Side-chain replacements in a minibinder for UPF0102 protein A2392_02100

The target was UPF0102 protein A2392_02100, from the Parcubacteria group.

Target sequence: MPKKQENKKTGDLGEEIAAKYLKNKGFSIVERNYRKKWGEIDVIARLSTEISIEAGKMGKNKQIGDVSYETGERIHFVEVKSVSYETKQMLELAVSHETYRPEERVDDFKLNQIRKAVETWIIEHNWCGEIQIDVIAVRMVPREKYATVKYIPNVIAE

Starting minibinder: LSLEEAEELEAADDDELGAFLFGVFLLMDRNPDASDNDVTIEPDEATYQEGLRAFRRARREARQ

Predicted starting complex, target first:
Amino acid sequence: MPKKQENKKTGDLGEEIAAKYLKNKGFSIVERNYRKKWGEIDVIARLSTEISIEAGKMGKNKQIGDVSYETGERIHFVEVKSVSYETKQMLELAVSHETYRPEERVDDFKLNQIRKAVETWIIEHNWCGEIQIDVIAVRMVPREKYATVKYIPNVIAE
Amino acid sequence: LSLEEAEELEAADDDELGAFLFGVFLLMDRNPDASDNDVTIEPDEATYQEGLRAFRRARREARQ
Repeated sequence: MPKKQENKKTGDLGEEIAAKYLKNKGFSIVERNYRKKWGEIDVIARLSTEISIEAGKMGKNKQIGDVSYETGERIHFVEVKSVSYETKQMLELAVSHETYRPEERVDDFKLNQIRKAVETWIIEHNWCGEIQIDVIAVRMVPREKYATVKYIPNVIAE
Repeated sequence: LSLEEAEELEAADDDELGAFLFGVFLLMDRNPDASDNDVTIEPDEATYQEGLRAFRRARREARQ
């Protein structure tokens, strides 16, 4: 029970920090904790230009083909990876092994779950713009009042 | 262990984590460099205590 509560609190803290980071970077948060049986997305964001995705129905937007007007719009689907350490020294040790940082990666199984959730979101919101999948790694040492945020954009590069 | 006691234990944990979170938020707001993809956030003691006061105030207001 305490272990489960600590893991949940670490994840909750990490998501709050990631959301704040994105806002400070100029993003608007579209949605958080988008969950389906087959996958989930921690944070969905876009640069602070538009909120009105619901205006277009999927069929109408595709039929209109209004790509020429809106070439810059992109939805970012963000996976937040949160890790808590007892000391800054433990955090530093983990980071010093840069080529082996599983907390900054999305394995194939998780990536497939994210992709399915993204496809569902696109259909539900009739989204016809670009999409991007990003990772934010939040590392925390609450007892030493320390955190780091690493933003890893476009983890599914073409 | 009663439900009330469990909630009180979590409230105590929340104070420390809440202070940390709000301290991080305060420091992030004071950092104007929004272009960095790698940031370190280390509130000093004064900022941490500001975060604690802010967190406690928000919690009191939510309970009203």

All structures and binding effects described here were predicted by computer, not measured.

The first variant was M28V. In the binder's second helix, M28 lay against target K20 and Y21 and made a backbone hydrogen bond with target N24. The replacement was predicted to be severely damaging. Valine touched only target N24, the binder shifted, and binder D29 lost its salt bridge to target K20. A short, branched side chain probably could not match methionine's reach. The starting design remained the parent, the best design so far on which each variant was built.

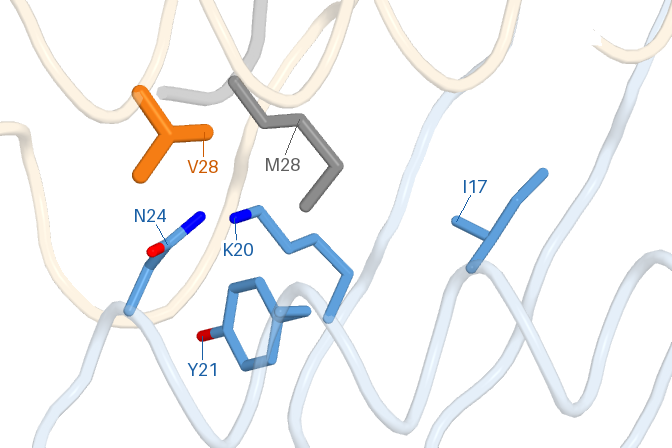
M28V beside target K20, Y21 and N24, with the old side chain in gray, the new one in orange and target residues in blue. In every panel, a dashed line is a polar contact in that particular model; the text follows the consensus of the predictions, so the two can differ.

R30E+S35I+N37D changed the second helix and the following loop. Binder R30 had no stable contact, S35 and N37 hydrogen-bonded to target K25, and N37 also rested on target Y151 and paired with its backbone. This combination was predicted to be highly damaging. The binder could no longer be placed reliably on the target. Disruption of the loop was a plausible cause, but no single replacement could be blamed.

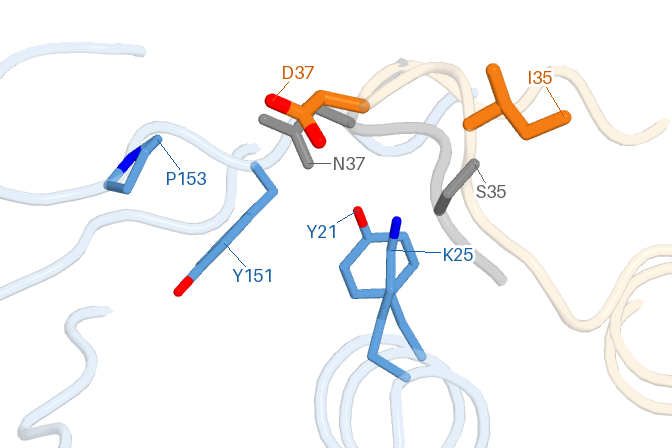
N37D and S35I near target Y21, K25, Y151 and P153.

F20I replaced a second-helix ring that sat among target M140, P142, K145 and Y146. The predicted effect was strongly damaging. Isoleucine kept target P142 and K145 but missed M140 and Y146, suggesting that this site needed a broad side chain as well as a hydrophobic one.

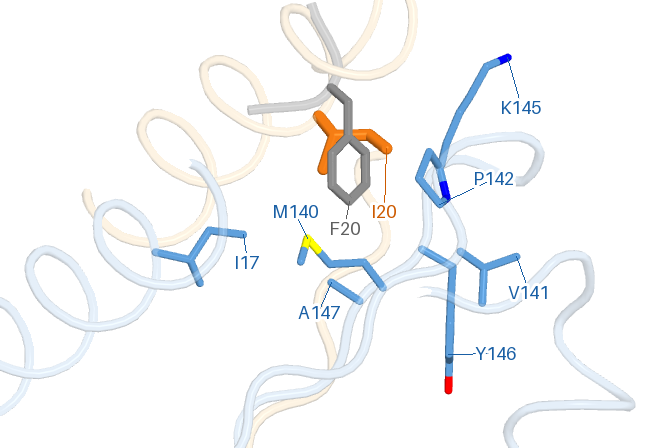
F20I among target M140, P142, K145 and Y146.

Next door, L21F changed a leucine that touched target L13, E16 and I17. It was predicted to be advantageous and became the parent. The ring retained target L13 and E16 but not I17, which binder M28 now reached. Binder E16 also met target R143, and binder P32 met target N24. The benefit may have come from these adjustments around the interface.

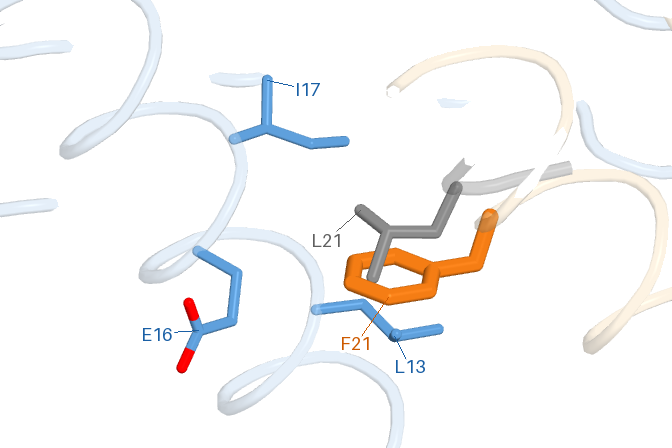
L21F beside target L13, E16 and I17.

L17F+I41L+P43Q involved the binder's second helix, its strand and the loop beyond. L17 touched target L13 and P142, I41 paired with the backbone of target A147, and P43 leaned on target K145. Together they were predicted to be damaging, so the parent stayed. Yet each new residue added something: F17 reached target K9, L41 pressed against target A147, and Q43 bonded to the backbone of target K145. Losses elsewhere may have outweighed this, as binder A34 left target Y21 and N24, and binder S35 lost its bond to target K25.

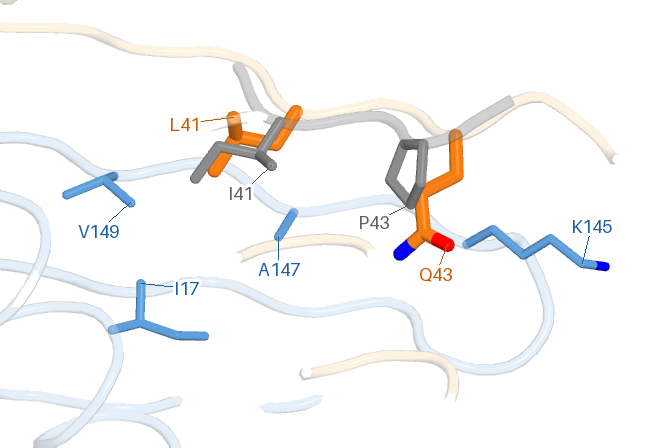
I41L and P43Q near target K145, A147 and V149.

E7R+F21L+P43L restored the original leucine at position 21 alongside two other replacements. E7, in the binder's first helix, had no lasting contact, F21 touched target L13 and E16, and P43 touched target K145. Predicted to be advantageous, this variant became the parent. L21 regained target I17, R7 found no steady partner, and L43 stayed against target K145 while bonding to its backbone. Unlike proline, leucine has a backbone NH to donate, which may have extended the strand pairing. However, Q43 had also bonded there in a variant that fared worse, and the contribution of P43L was not isolated.

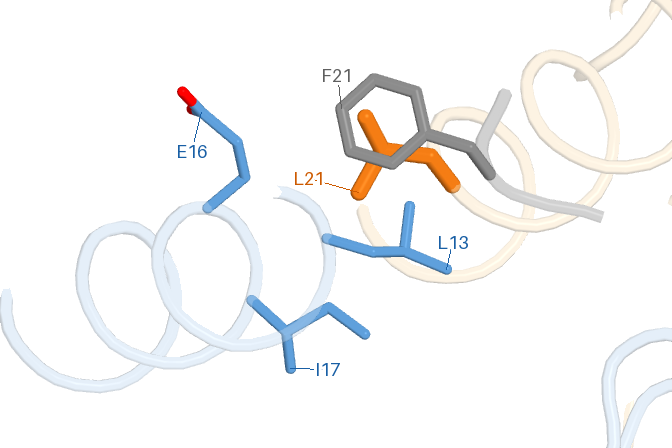
F21L beside target L13, E16 and I17.

E8M replaced a first-helix glutamate with no consistent target contact. The prediction was advantageous, and M8 joined the parent. The methionine had no consistent contact either, but binder E4 now formed a salt bridge with target K23, and binder R7 settled against target R32. Some packing was lost, including binder V24 on target I17. The effect was probably indirect, perhaps through the seating of the first helix.

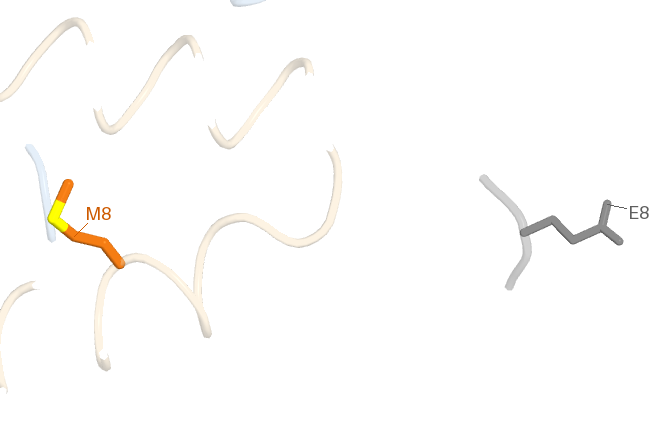
E8M with the old binder laid onto the new pose and no target residue close enough to draw.

R7K exchanged one positive residue for another where the arginine lay against target R32 despite their like charges. It was predicted to be damaging. Lysine stayed near that charge but lost the packing. Arginine's flat end can stack on another arginine, so lysine may have kept the repulsion without the compensation.

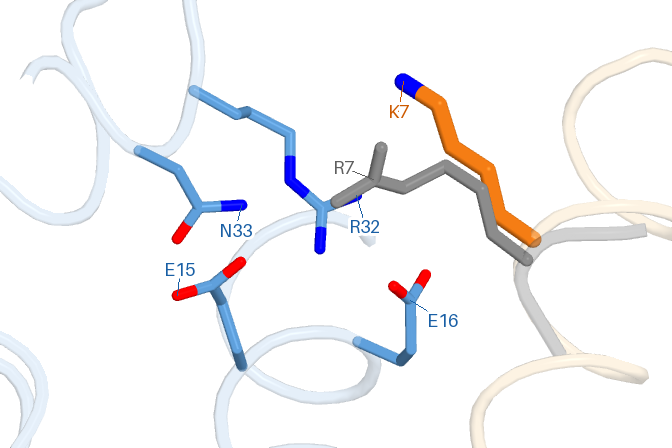
R7K near target E15, E16, R32 and N33.

S35D altered a loop serine that made a backbone hydrogen bond with target K25. The replacement was predicted to be tolerated, with no clear gain, and was not kept. Aspartate only grazed target K25, suggesting that this particular bond mattered little on its own.

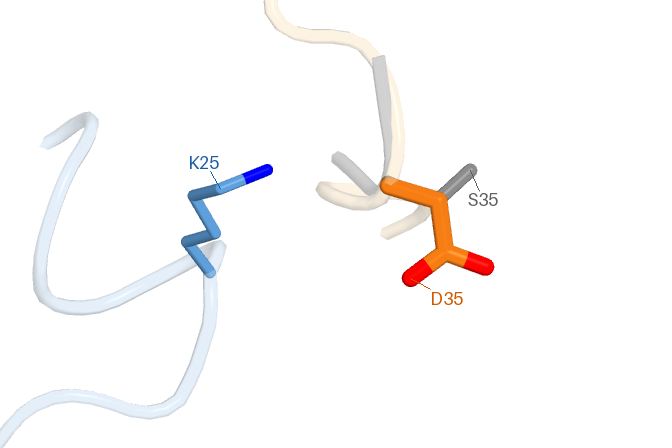
S35D beside target K25.

F20D put a charge in place of the ring nestled among target M140, P142, K145 and Y146. In the prediction, this was severely damaging. Aspartate held only target K145, now with a salt bridge, and binder L17 lost target P142. An ion pair apparently could not repay the lost hydrophobic packing.

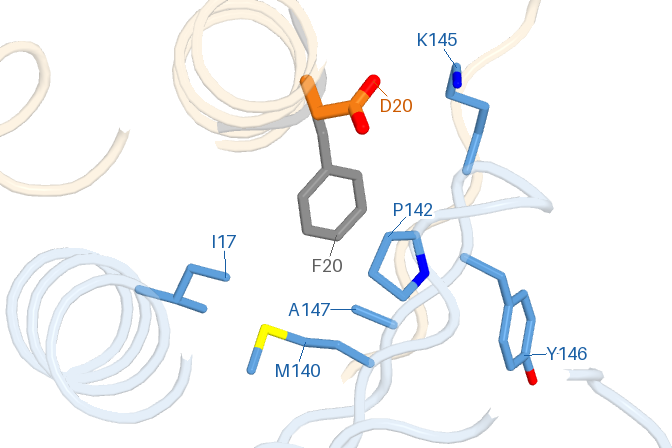
F20D among target M140, P142, K145 and Y146.

A12L+F20V+E42Q changed that same ring, a loop alanine that brushed target L13, and a strand glutamate that paired with target K88 and touched Y146. The variant was predicted to be heavily damaging. The binder shifted, L12 had no stable contact, and V20 reached only target P142 and K145. Q42 traded the salt bridge for hydrogen bonds to target K88 and the backbone of E144 and K145. Losing the ring was a likely contributor, given the single replacements there.

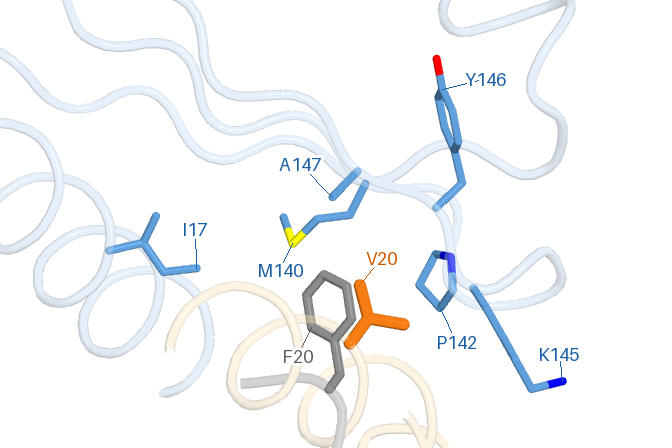
F20V among target M140, P142, K145 and Y146.

R7Y placed an uncharged aromatic residue where arginine rested on target R32. The predicted result was damaging. Tyrosine made no lasting contact, binder E4 lost its salt bridge to target K23, and binder A11 left target D12 and L13. Although the like-charge pairing was gone, the first helix seemed to have loosened its hold.

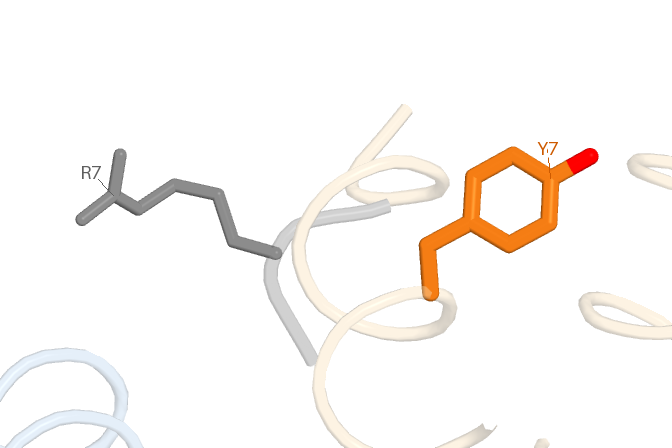
R7Y with the old binder overlaid on the new pose and no target residue near enough to show.

In L17F+F20I+E45D, the outgoing L17 touched target L13 and P142, F20 filled the site around target M140 and Y146, and E45, in the third helix, formed a salt bridge with target K145. The set was predicted to be damaging. F17 added target K9, but I20 held only target P142, and the shorter D45 had no steady partner. A ring at position 17 apparently did not offset those losses.

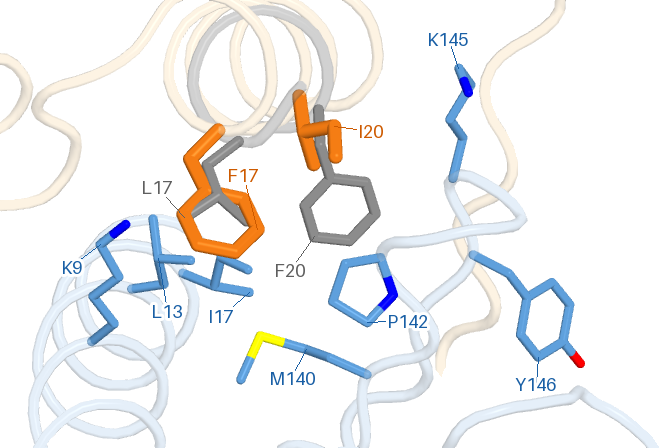
F20I and L17F near target K9, L13, M140, P142 and Y146.

F25W enlarged a second-helix ring lying against target E16 and K20. It was predicted to be tolerated, leaving the parent unchanged. Tryptophan kept only target K20, while binder V24 gained target I17 and binder A34 gained target Y21. These changes may have roughly cancelled.

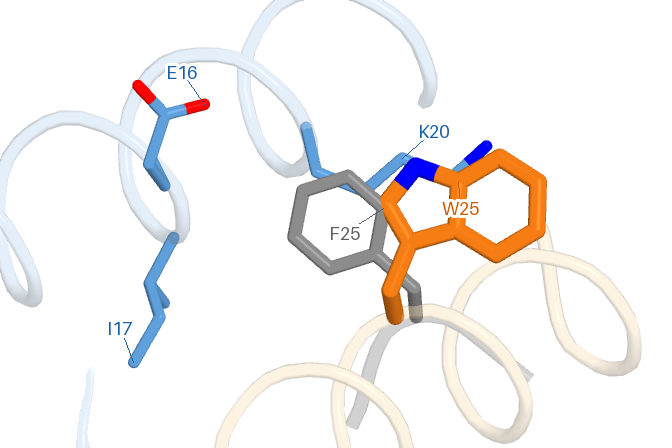
F25W beside target E16, I17 and K20.

D38Q removed a charge from a strand residue that only skimmed target V149 and K150. This too was predicted to be tolerated and was not carried forward. Glutamine lay against target K150, a contact that seemed to add little overall.

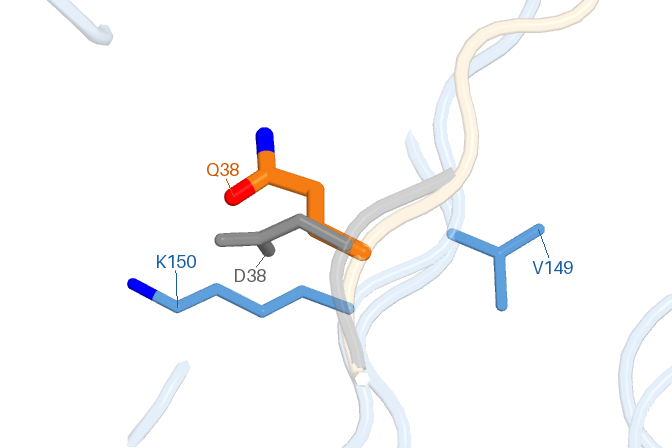
D38Q beside target V149 and K150.

R7T+F25D+Y48D changed a residue in each binder helix. R7 touched target R32, F25 touched target E16 and K20, and Y48 touched target K145. The combination was predicted to be very damaging. T7 lost contact, while D25 and D48 formed salt bridges with target K20 and K145, respectively. Binder F20 also lost target M140. The rings may have served these lysines better than small acids did, though removing R7 could also have contributed.

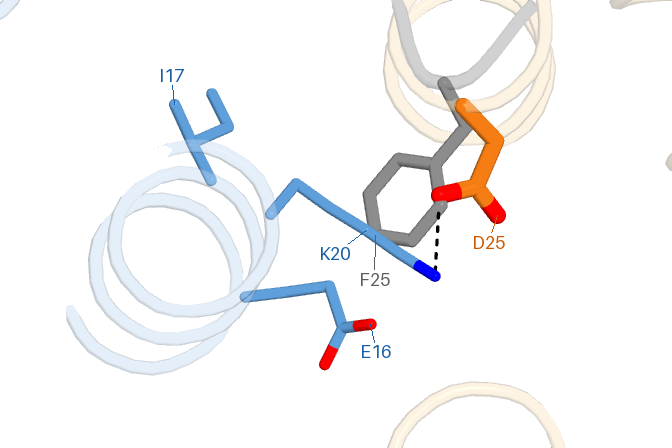
F25D beside target E16, I17 and K20.

The best design overall carried E7R+E8M+P43L. Together these replacements were predicted to be strongly advantageous over the start, with a confidently modelled interface.

Final sequence: LSLEEARMLEAADDDELGAFLFGVFLLMDRNPDASDNDVTIELDEATYQEGLRAFRRARREARQ

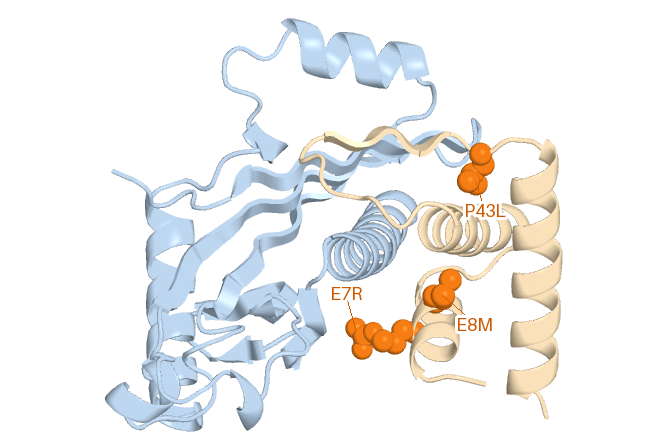
The whole final complex, with the target in pale blue, the binder in pale orange and the side chains of E7R+E8M+P43L as orange spheres.

Against this target, the predictions favored large hydrophobic side chains along the binder's second helix. The clearest cases were phenylalanine at position 20, among target M140, P142, K145 and Y146, and the long methionine at 28, across target K20 and Y21. Binder position 21 accepted leucine or phenylalanine, with phenylalanine ahead in the only direct comparison, and position 25 accepted phenylalanine or tryptophan.

The favored design also paired the backbone of binder residues 37, 39, 41 and 43 with target Y151, V149, A147 and K145. Binder acids E4, D13, D29, E42 and E45 met target lysines, although none was tested alone. In the first helix, arginine was preferred to lysine or tyrosine at 7, and methionine to glutamate at 8, while positions 35 and 38 each allowed a polar replacement. Above all, the predictions argued against shrinking binder F20 or M28, and against giving up aromatic packing for a salt bridge.